Student: The target is a homeodomain phBC6A51-type domain-containing protein, with the sequence: MTRTDRHKKAMIEALNKNLGVITLACKEVGICRQTHYDWYKEDEKYRKAVDDVENIALDFAESMLHRRIKEGDTTAIIFYLKTKGKKRGYIERQELEHSGKDIIIEFKE

The starting minibinder is: SNRPYLIVALLGIAILAYLESKEGKKARKKLIKKMGKKKYKKAKKNIKEFAEAVLEDDEDKYPEQDEEVVKIINIFMEELKKSQ

Predicted structure:
Amino acid sequence: MTRTDRHKKAMIEALNKNLGVITLACKEVGICRQTHYDWYKEDEKYRKAVDDVENIALDFAESMLHRRIKEGDTTAIIFYLKTKGKKRGYIERQELEHSGKDIIIEFKE
Amino acid sequence: SNRPYLIVALLGIAILAYLESKEGKKARKKLIKKMGKKKYKKAKKNIKEFAEAVLEDDEDKYPEQDEEVVKIINIFMEELKKSQ
């Protein structure tokens, strides 16, 4: 295993540890963000591994937000309505509390 | 792909919502004591503004992850680990 291969593996592990936050993972491994983006662009195996970690991190972040919305957290509900709800209006606020997962699913693309 | 920015935005909002909830009250008080009320308010504003820009898909305004928002998220995450 080359030195670069070890650094790529360490970066994937750091991304998992840091919930997909690239800046924190890069700091942990000791590489700059440009190195990560170069690898992502040029190495299909690395890119797929990063994509997998990022999808898991997105699911986790969405689950955290869904829990706040289900608990009736005003901050999370108002923020969601202000950003994604602009085009759908305040009328969907009751449906958001009733079907919050469906609205968050629209974020996943 | 805006996936890295979306991760940071969603994490930021979720952490902020937790800190402002009853469940997060102890952690919020601890964090305010550590960083100060003024800095805490500024951190909330920065997270909301970053998340709004990302979720409105305005790519011209965020060509990279906002390092200040990431630093704030890291501080919140570290404090939440200590509150466990």

All structures and effects here come from computer prediction, and none is confirmed by experiment.

In the first step, is the I7H, M77L variant predicted to bind worse than the starting design?

Tutor: Yes, worse, so the start remains the baseline. In the binder's first helix, Ile7 lies against target Gly20, Glu54, Ala57 and Leu58. Histidine hydrogen-bonds to the target's Leu19 backbone but loses Ala57, perhaps a poor trade beside nonpolar side chains. In the fourth helix, Leu77 meets target Phe60 where methionine met Leu19. Either substitution could be responsible.

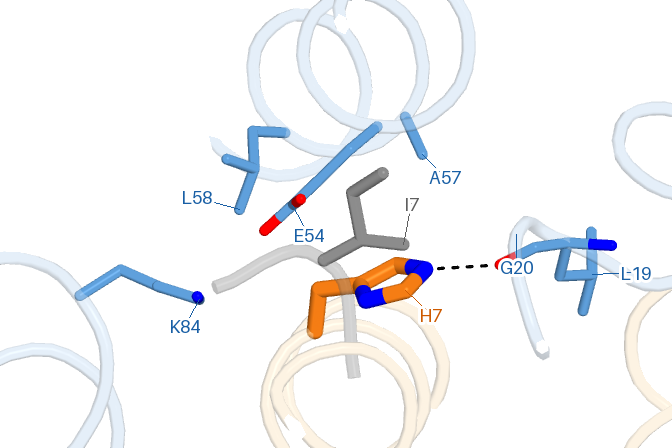
I7H near target Leu19, Gly20, Glu54, Ala57 and Leu58, with the old side chain gray, the new one orange and target residues blue. Here and below, any dashes link polar atoms that lie close in one sampled model; the discussion ignores those that don't recur across predictions.

Student: After R3E, L11I and A17M, is the binder expected to bind more or less avidly?

Tutor: Less avidly, it seems. Reversing the charge at binder position 3 replaces salt bridges to target Asp51 and Glu54 with one to Lys87. Ile11 trades target Ala61 for Ala57. Met17 keeps alanine's partners, target Arg68 and Ala76, and adds Leu65, Thr75 and Phe107, but the binder shifts and the combination is dropped.

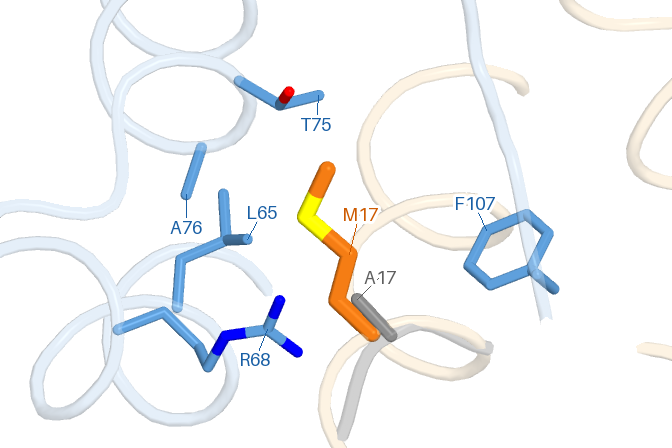
A17M beside target Leu65, Arg68, Thr75, Ala76 and Phe107, with the old binder laid onto the new pose.

Student: With L11I, E52I and Q65N, does the modelled binder hold on as well as before?

Tutor: No, it is predicted to hold less well. Ile11 gains target Ala57 but loses Leu19 and Ala61; branching near the backbone may suit this spot less than leucine's shape. In the third helix, Ile52 finds target Ile104, while in the fourth the shorter Asn65 loses glutamine's hydrogen bond to target Thr23.

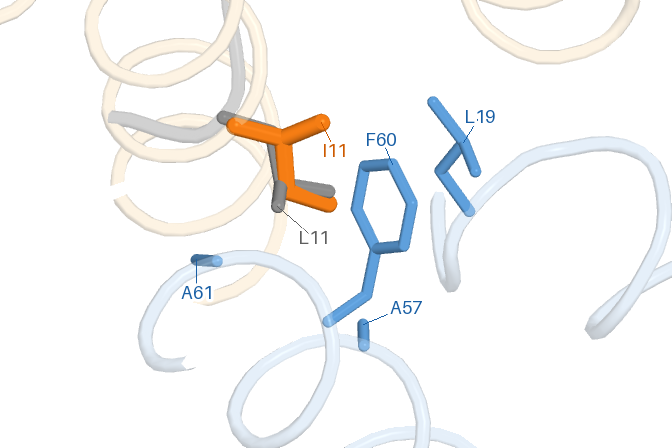
L11I among target Leu19, Ala57, Phe60 and Ala61, with the old binder laid onto the new pose.

Student: Is the Y18E, S21R, A51L variant a stronger predicted binder than the baseline?

Tutor: No, far weaker, with no reliable docking arrangement. In the baseline, binder Tyr18 rests against target Arg68, Ser21 in the following loop hydrogen-bonds to that arginine, and Ala51 touches target Phe79. A new arginine might repel Arg68, but the cause cannot be singled out.

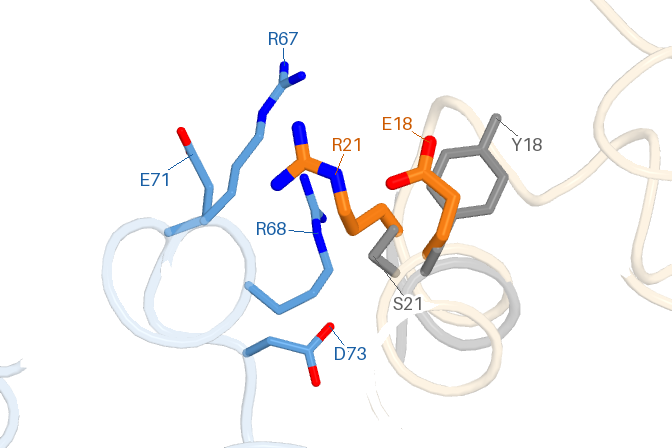
S21R and Y18E near target Arg67, Arg68 and Glu71, with the variant laid onto the earlier pose.

Student: What is your best estimate: do L6F and A51V strengthen, weaken or preserve binding?

Tutor: They preserve it, by this estimate, and the baseline stays. The larger side chains give up Leu6's contact with target Leu58 and Ala51's with target Phe79. The binder resettles with its Pro4 and Tyr5 against target Val21, which may compensate.

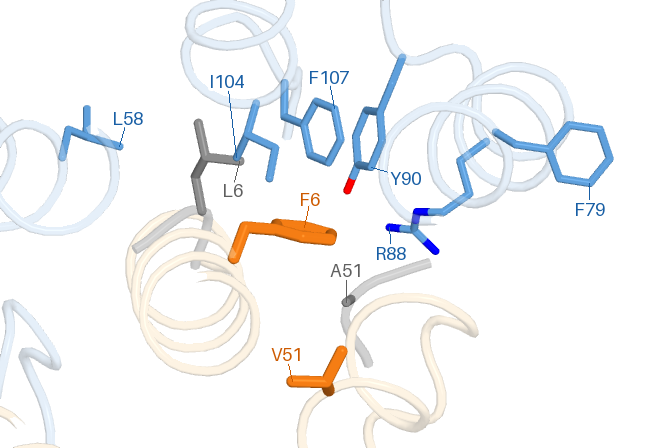
L6F and A51V, shown with target Leu58 and Phe79.

Student: Is the A17L, Y18I, E20D variant predicted to bind worse than the baseline?

Tutor: No, better, and it becomes the baseline. All three substitutions lie toward the end of the first helix. Leu17 adds target Thr75 and Phe107 to alanine's contacts, and Ile18 adds target Met64 while keeping Arg68. Asp20 touches target Phe107 and hydrogen-bonds to the Lys108 backbone, where glutamate had no lasting partner. Fuller nonpolar packing plausibly helps, though Met17 reached similar partners in a losing combination, so the credit is shared.

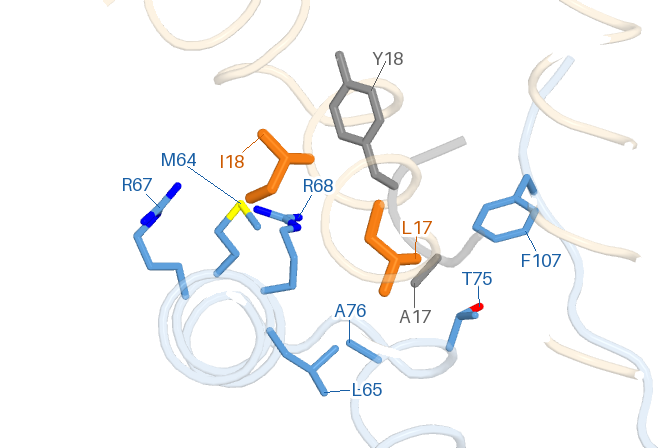
A17L and Y18I beside target Met64, Arg68, Thr75, Ala76 and Phe107.

Student: After L17Y, D20Y and E52I, is predicted binding more or less avid?

Tutor: Far less avid, it seems, and the complex becomes uncertain. Two bulky rings may overfill the space that binder Leu17 and Asp20 occupy by target Phe107. The step also replaces Glu52, which in this baseline hydrogen-bonds to the target's Ile105 backbone, something an isoleucine side chain cannot do.

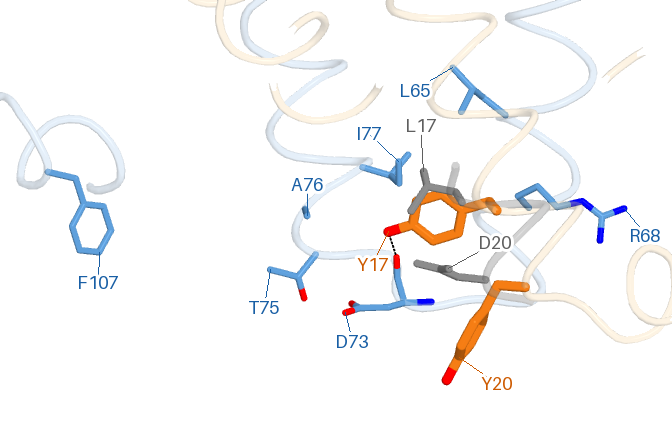
L17Y and D20Y near target Arg68, Thr75, Ala76 and Phe107.

Student: Is the R3D, I15Y, S21T variant expected to keep its hold on the target?

Tutor: No, it is predicted to hold far less well, without a dependable placement. In the baseline, binder Arg3 only grazes target Glu54, Ile15 lies against target Met64, and Ser21 against target Arg68. Aspartate could repel Glu54, or tyrosine could crowd Met64, but both are inferences.

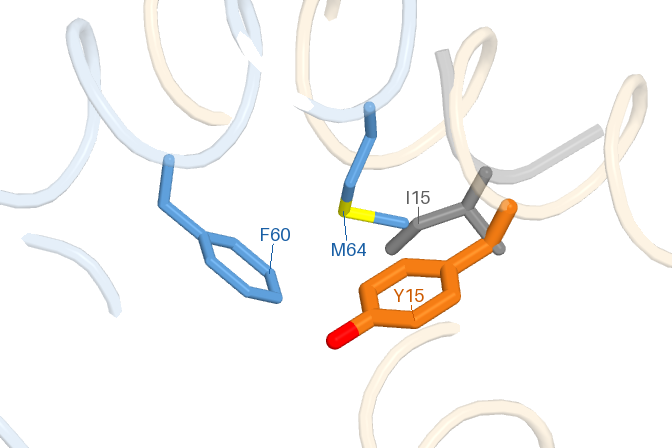
I15Y beside target Phe60 and Met64.

Student: Do D20N and D66L make a stronger predicted binder?

Tutor: No, a weaker one. Asn20 is about the size of aspartate but uncharged; it loses the hydrogen bond to the target's Lys108 backbone and scarcely reaches Phe107. In the fourth helix, Leu66 contacts target Val21 where aspartate contacted Leu24. The lost bond is a plausible cost, though it is not isolated.

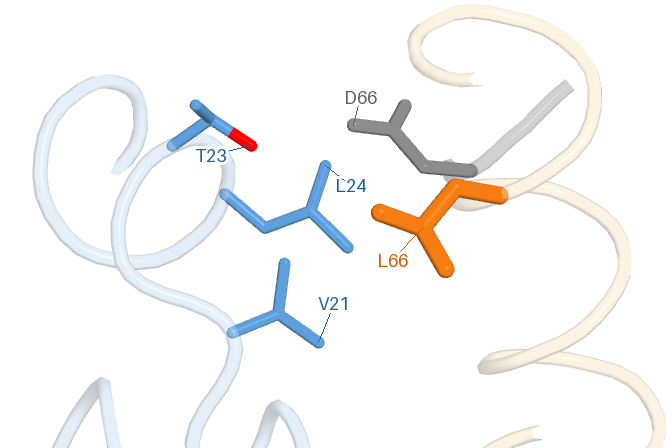
D66L near target Val21, Thr23 and Leu24.

Student: Would you estimate that L11W, L17K and E23Q strengthen, weaken or preserve binding?

Tutor: They weaken it greatly, by this estimate, leaving no trustworthy complex. Binder Leu11 sits among target Leu19, Phe60 and Ala61, probably a tight space for tryptophan. Lys17 would bring a positive charge beside target Arg68, and neutral Gln23 cannot keep the second helix's salt bridge to target Arg67.

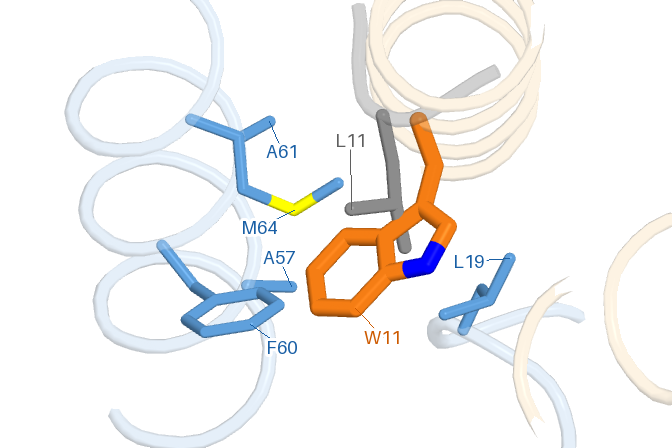
L11W among target Leu19, Ala57, Phe60, Ala61 and Met64.

Student: Is the A14W, K41N, E52M variant predicted to be worse at binding?

Tutor: Yes, far worse, and its position on the target is unresolved. Binder Ala14 faces target Met64 and Leu65, where a large ring likely has no room. Met52 also removes the side chain that bonds to the target's Ile105 backbone. Binder Lys41 only brushes target Glu109, so it has less to lose.

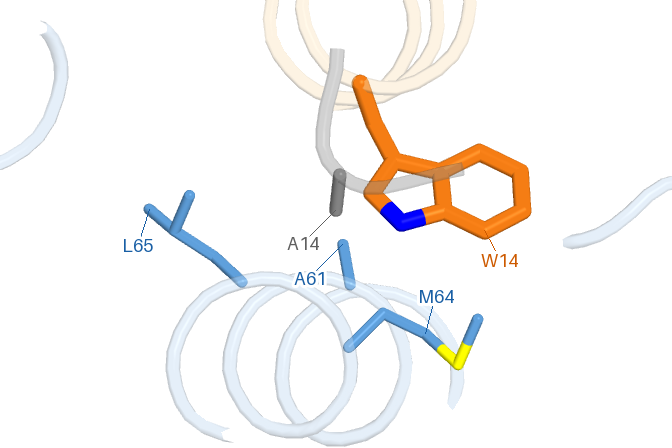
A14W facing target Ala61, Met64 and Leu65.

Student: After E52R, E67K and I73V, should the binder bind more or less avidly in the prediction?

Tutor: Less avidly, it seems. Arg52 lets go of target Ile105, and binder Lys48 loses its hold there too. Lys67 still touches target Leu24 but forfeits glutamate's salt bridge to Lys27. Val73 keeps isoleucine's contact with target Leu19, so the two charge reversals look the likelier causes.

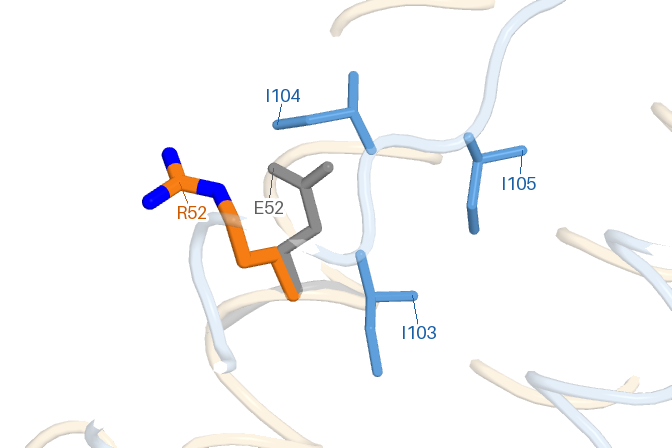
E52R near target Ile103, Ile104 and Ile105.

Student: Does the modelled S21N, E23D, D66S variant hold on as well as the baseline?

Tutor: No, it is predicted to hold less well. Asn21 retains the contact with target Arg68. Asp23 still pairs with target Arg67 but lies close to negatively charged Glu71, which may repel it. Little Ser66 keeps only a faint touch on target Val21 and Leu24.

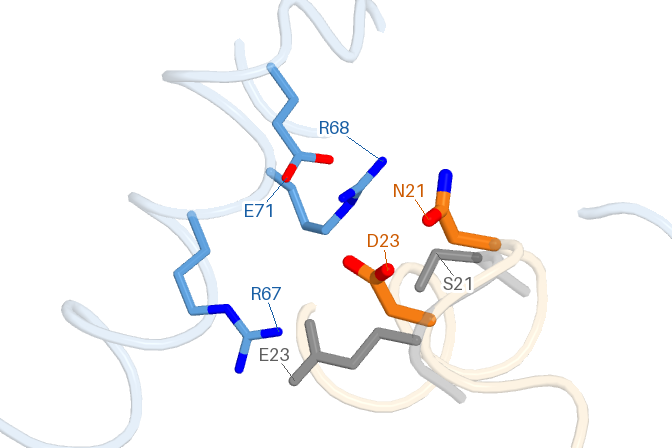
E23D and S21N beside target Arg67, Arg68 and Glu71.

Student: Is the P4Q, A14G variant a stronger predicted binder?

Tutor: Yes, stronger, and both substitutions enter the baseline. Pro4 lay against target Gly20 and Val21; glutamine contacts Val21 and Ile22 and hydrogen-bonds to the Ile22 backbone, which proline's ring cannot do. Gly14 gives up most of alanine's contact, yet binder Leu11 now reaches target Ala57. Glycine may let the helix settle closer, or may simply be tolerated.

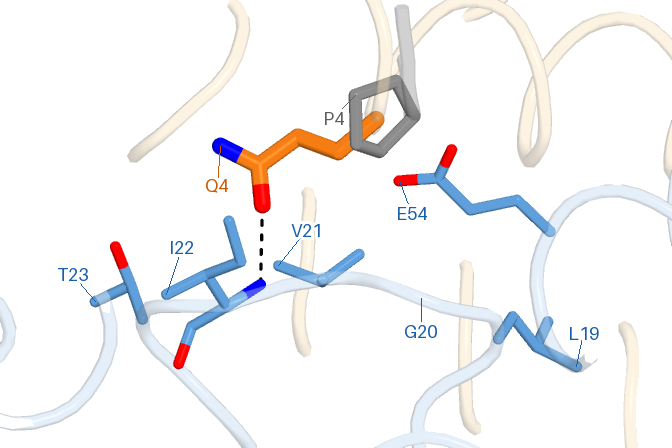
P4Q beside target Gly20, Val21 and Ile22.

Student: By your best estimate, do N2K and N74V strengthen, weaken or preserve binding?

Tutor: They weaken it greatly, by this estimate. Binder position 2 has no lasting target partner with either side chain. In the fourth helix, Asn74 hydrogen-bonds to the target's Lys17 backbone, whereas valine merely leans on Leu24. Binder Ile18 also loses target Arg68. The missing hydrogen bond is the likelier explanation.

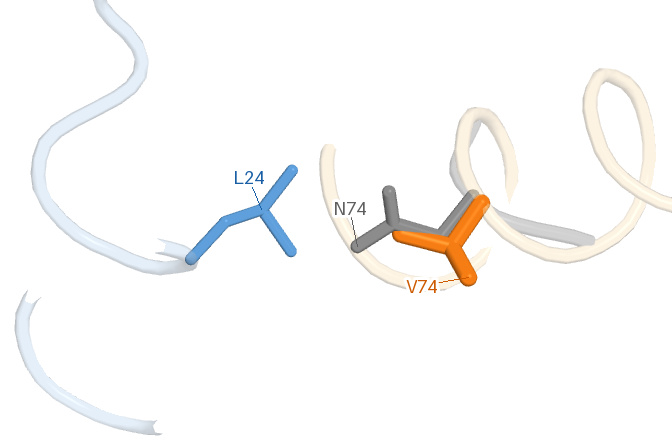
N74V near target Leu24, with the old binder laid onto the new pose.

Student: Is the E23F, K48Q, E67Y variant expected to bind worse than the baseline?

Tutor: Yes, far worse, with no credible arrangement. The aromatic substitutions remove the glutamates that pair with target Arg67 and Lys27. The third replaces binder Lys48, which lies along target Ile105 and Phe107 and bonds to the Ile105 backbone. Losing several polar anchors together may be too much.

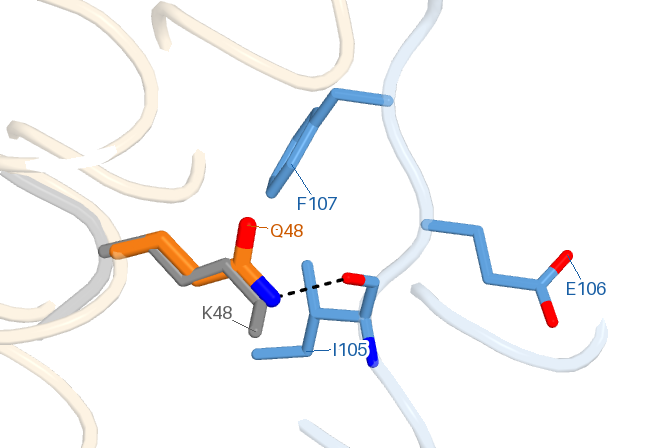
K48Q near target Ile105, Glu106 and Phe107.

Student: After N2K, Q65M and D66I, is predicted binding more or less avid?

Tutor: More avid, it seems, making this the new baseline. Neither Lys2 nor Met65 settles against the target. Ile66 trades target Leu24 for Val21, and binder Asp57 gains a salt bridge to target Lys86. Leu66 made the same trade in a losing pair, so that contact alone does not explain the gain. N2K's presence here does strengthen the case against N74V.

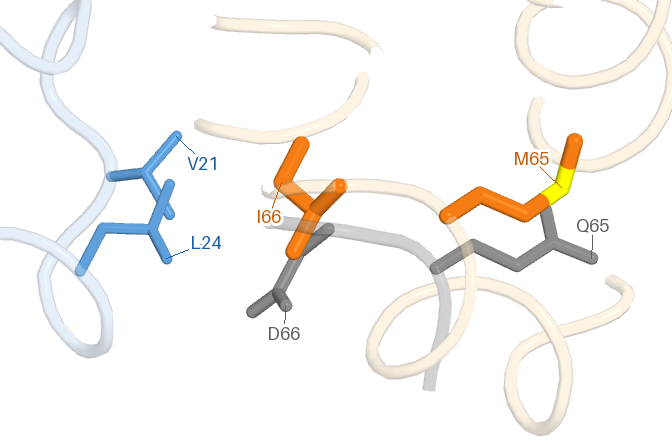
D66I and Q65M near target Val21 and Leu24.

Student: Which design is best overall?

Tutor: This last one, predicted to bind far better than the start, with a confidently modelled interface. It carries N2K, P4Q, A14G, A17L, Y18I, E20D, Q65M and D66I.

Its sequence is: SKRQYLIVALLGIGILLILDSKEGKKARKKLIKKMGKKKYKKAKKNIKEFAEAVLEDDEDKYPEMIEEVVKIINIFMEELKKSQ

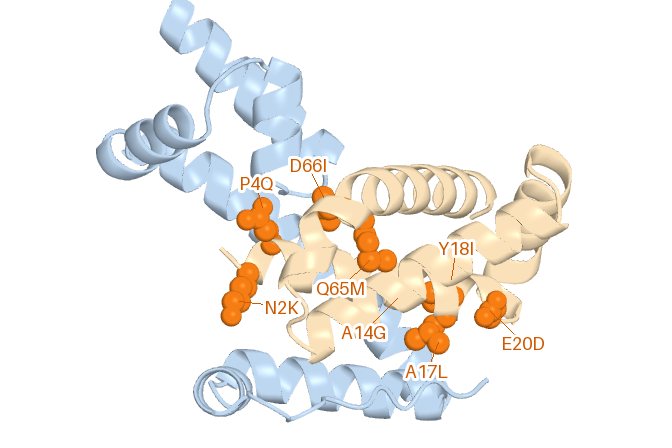
The whole final complex, with the target pale blue, the binder pale orange and side chains that differ from the start as orange spheres.

Student: What does this target want from a binder?

Tutor: The predictions favor a first helix with a moderately sized aliphatic face: Ile7 against target Ala57 and Leu58, Leu11 against Leu19 and Phe60, Leu17 against Thr75 and Ala76, and Ile18 against Met64 and Arg68, with a tiny residue at 14. Binder Leu10, Ile13 and Leu55 cover target Phe79, while Ile66, Val70 and Ile73 cover the patch of target Leu19, Val21 and Leu24.

Around that core they favor polar anchors: binder Gln4 and Asn74 bonding to the target's backbone, and Arg3, Glu23, Asp57 and Glu67 pairing with target Glu54, Arg67, Lys86 and Lys27 respectively. Binder Asp20, Lys48 and Glu52 also seem worth keeping, although their contacts with the target's tail are not evident in the final model.

They disfavor large rings at binder positions 11, 14, 15 and 17, positive charge near target Arg68, and removing or reversing those anchors. Since the substitutions come in groups, each of these preferences remains an inference.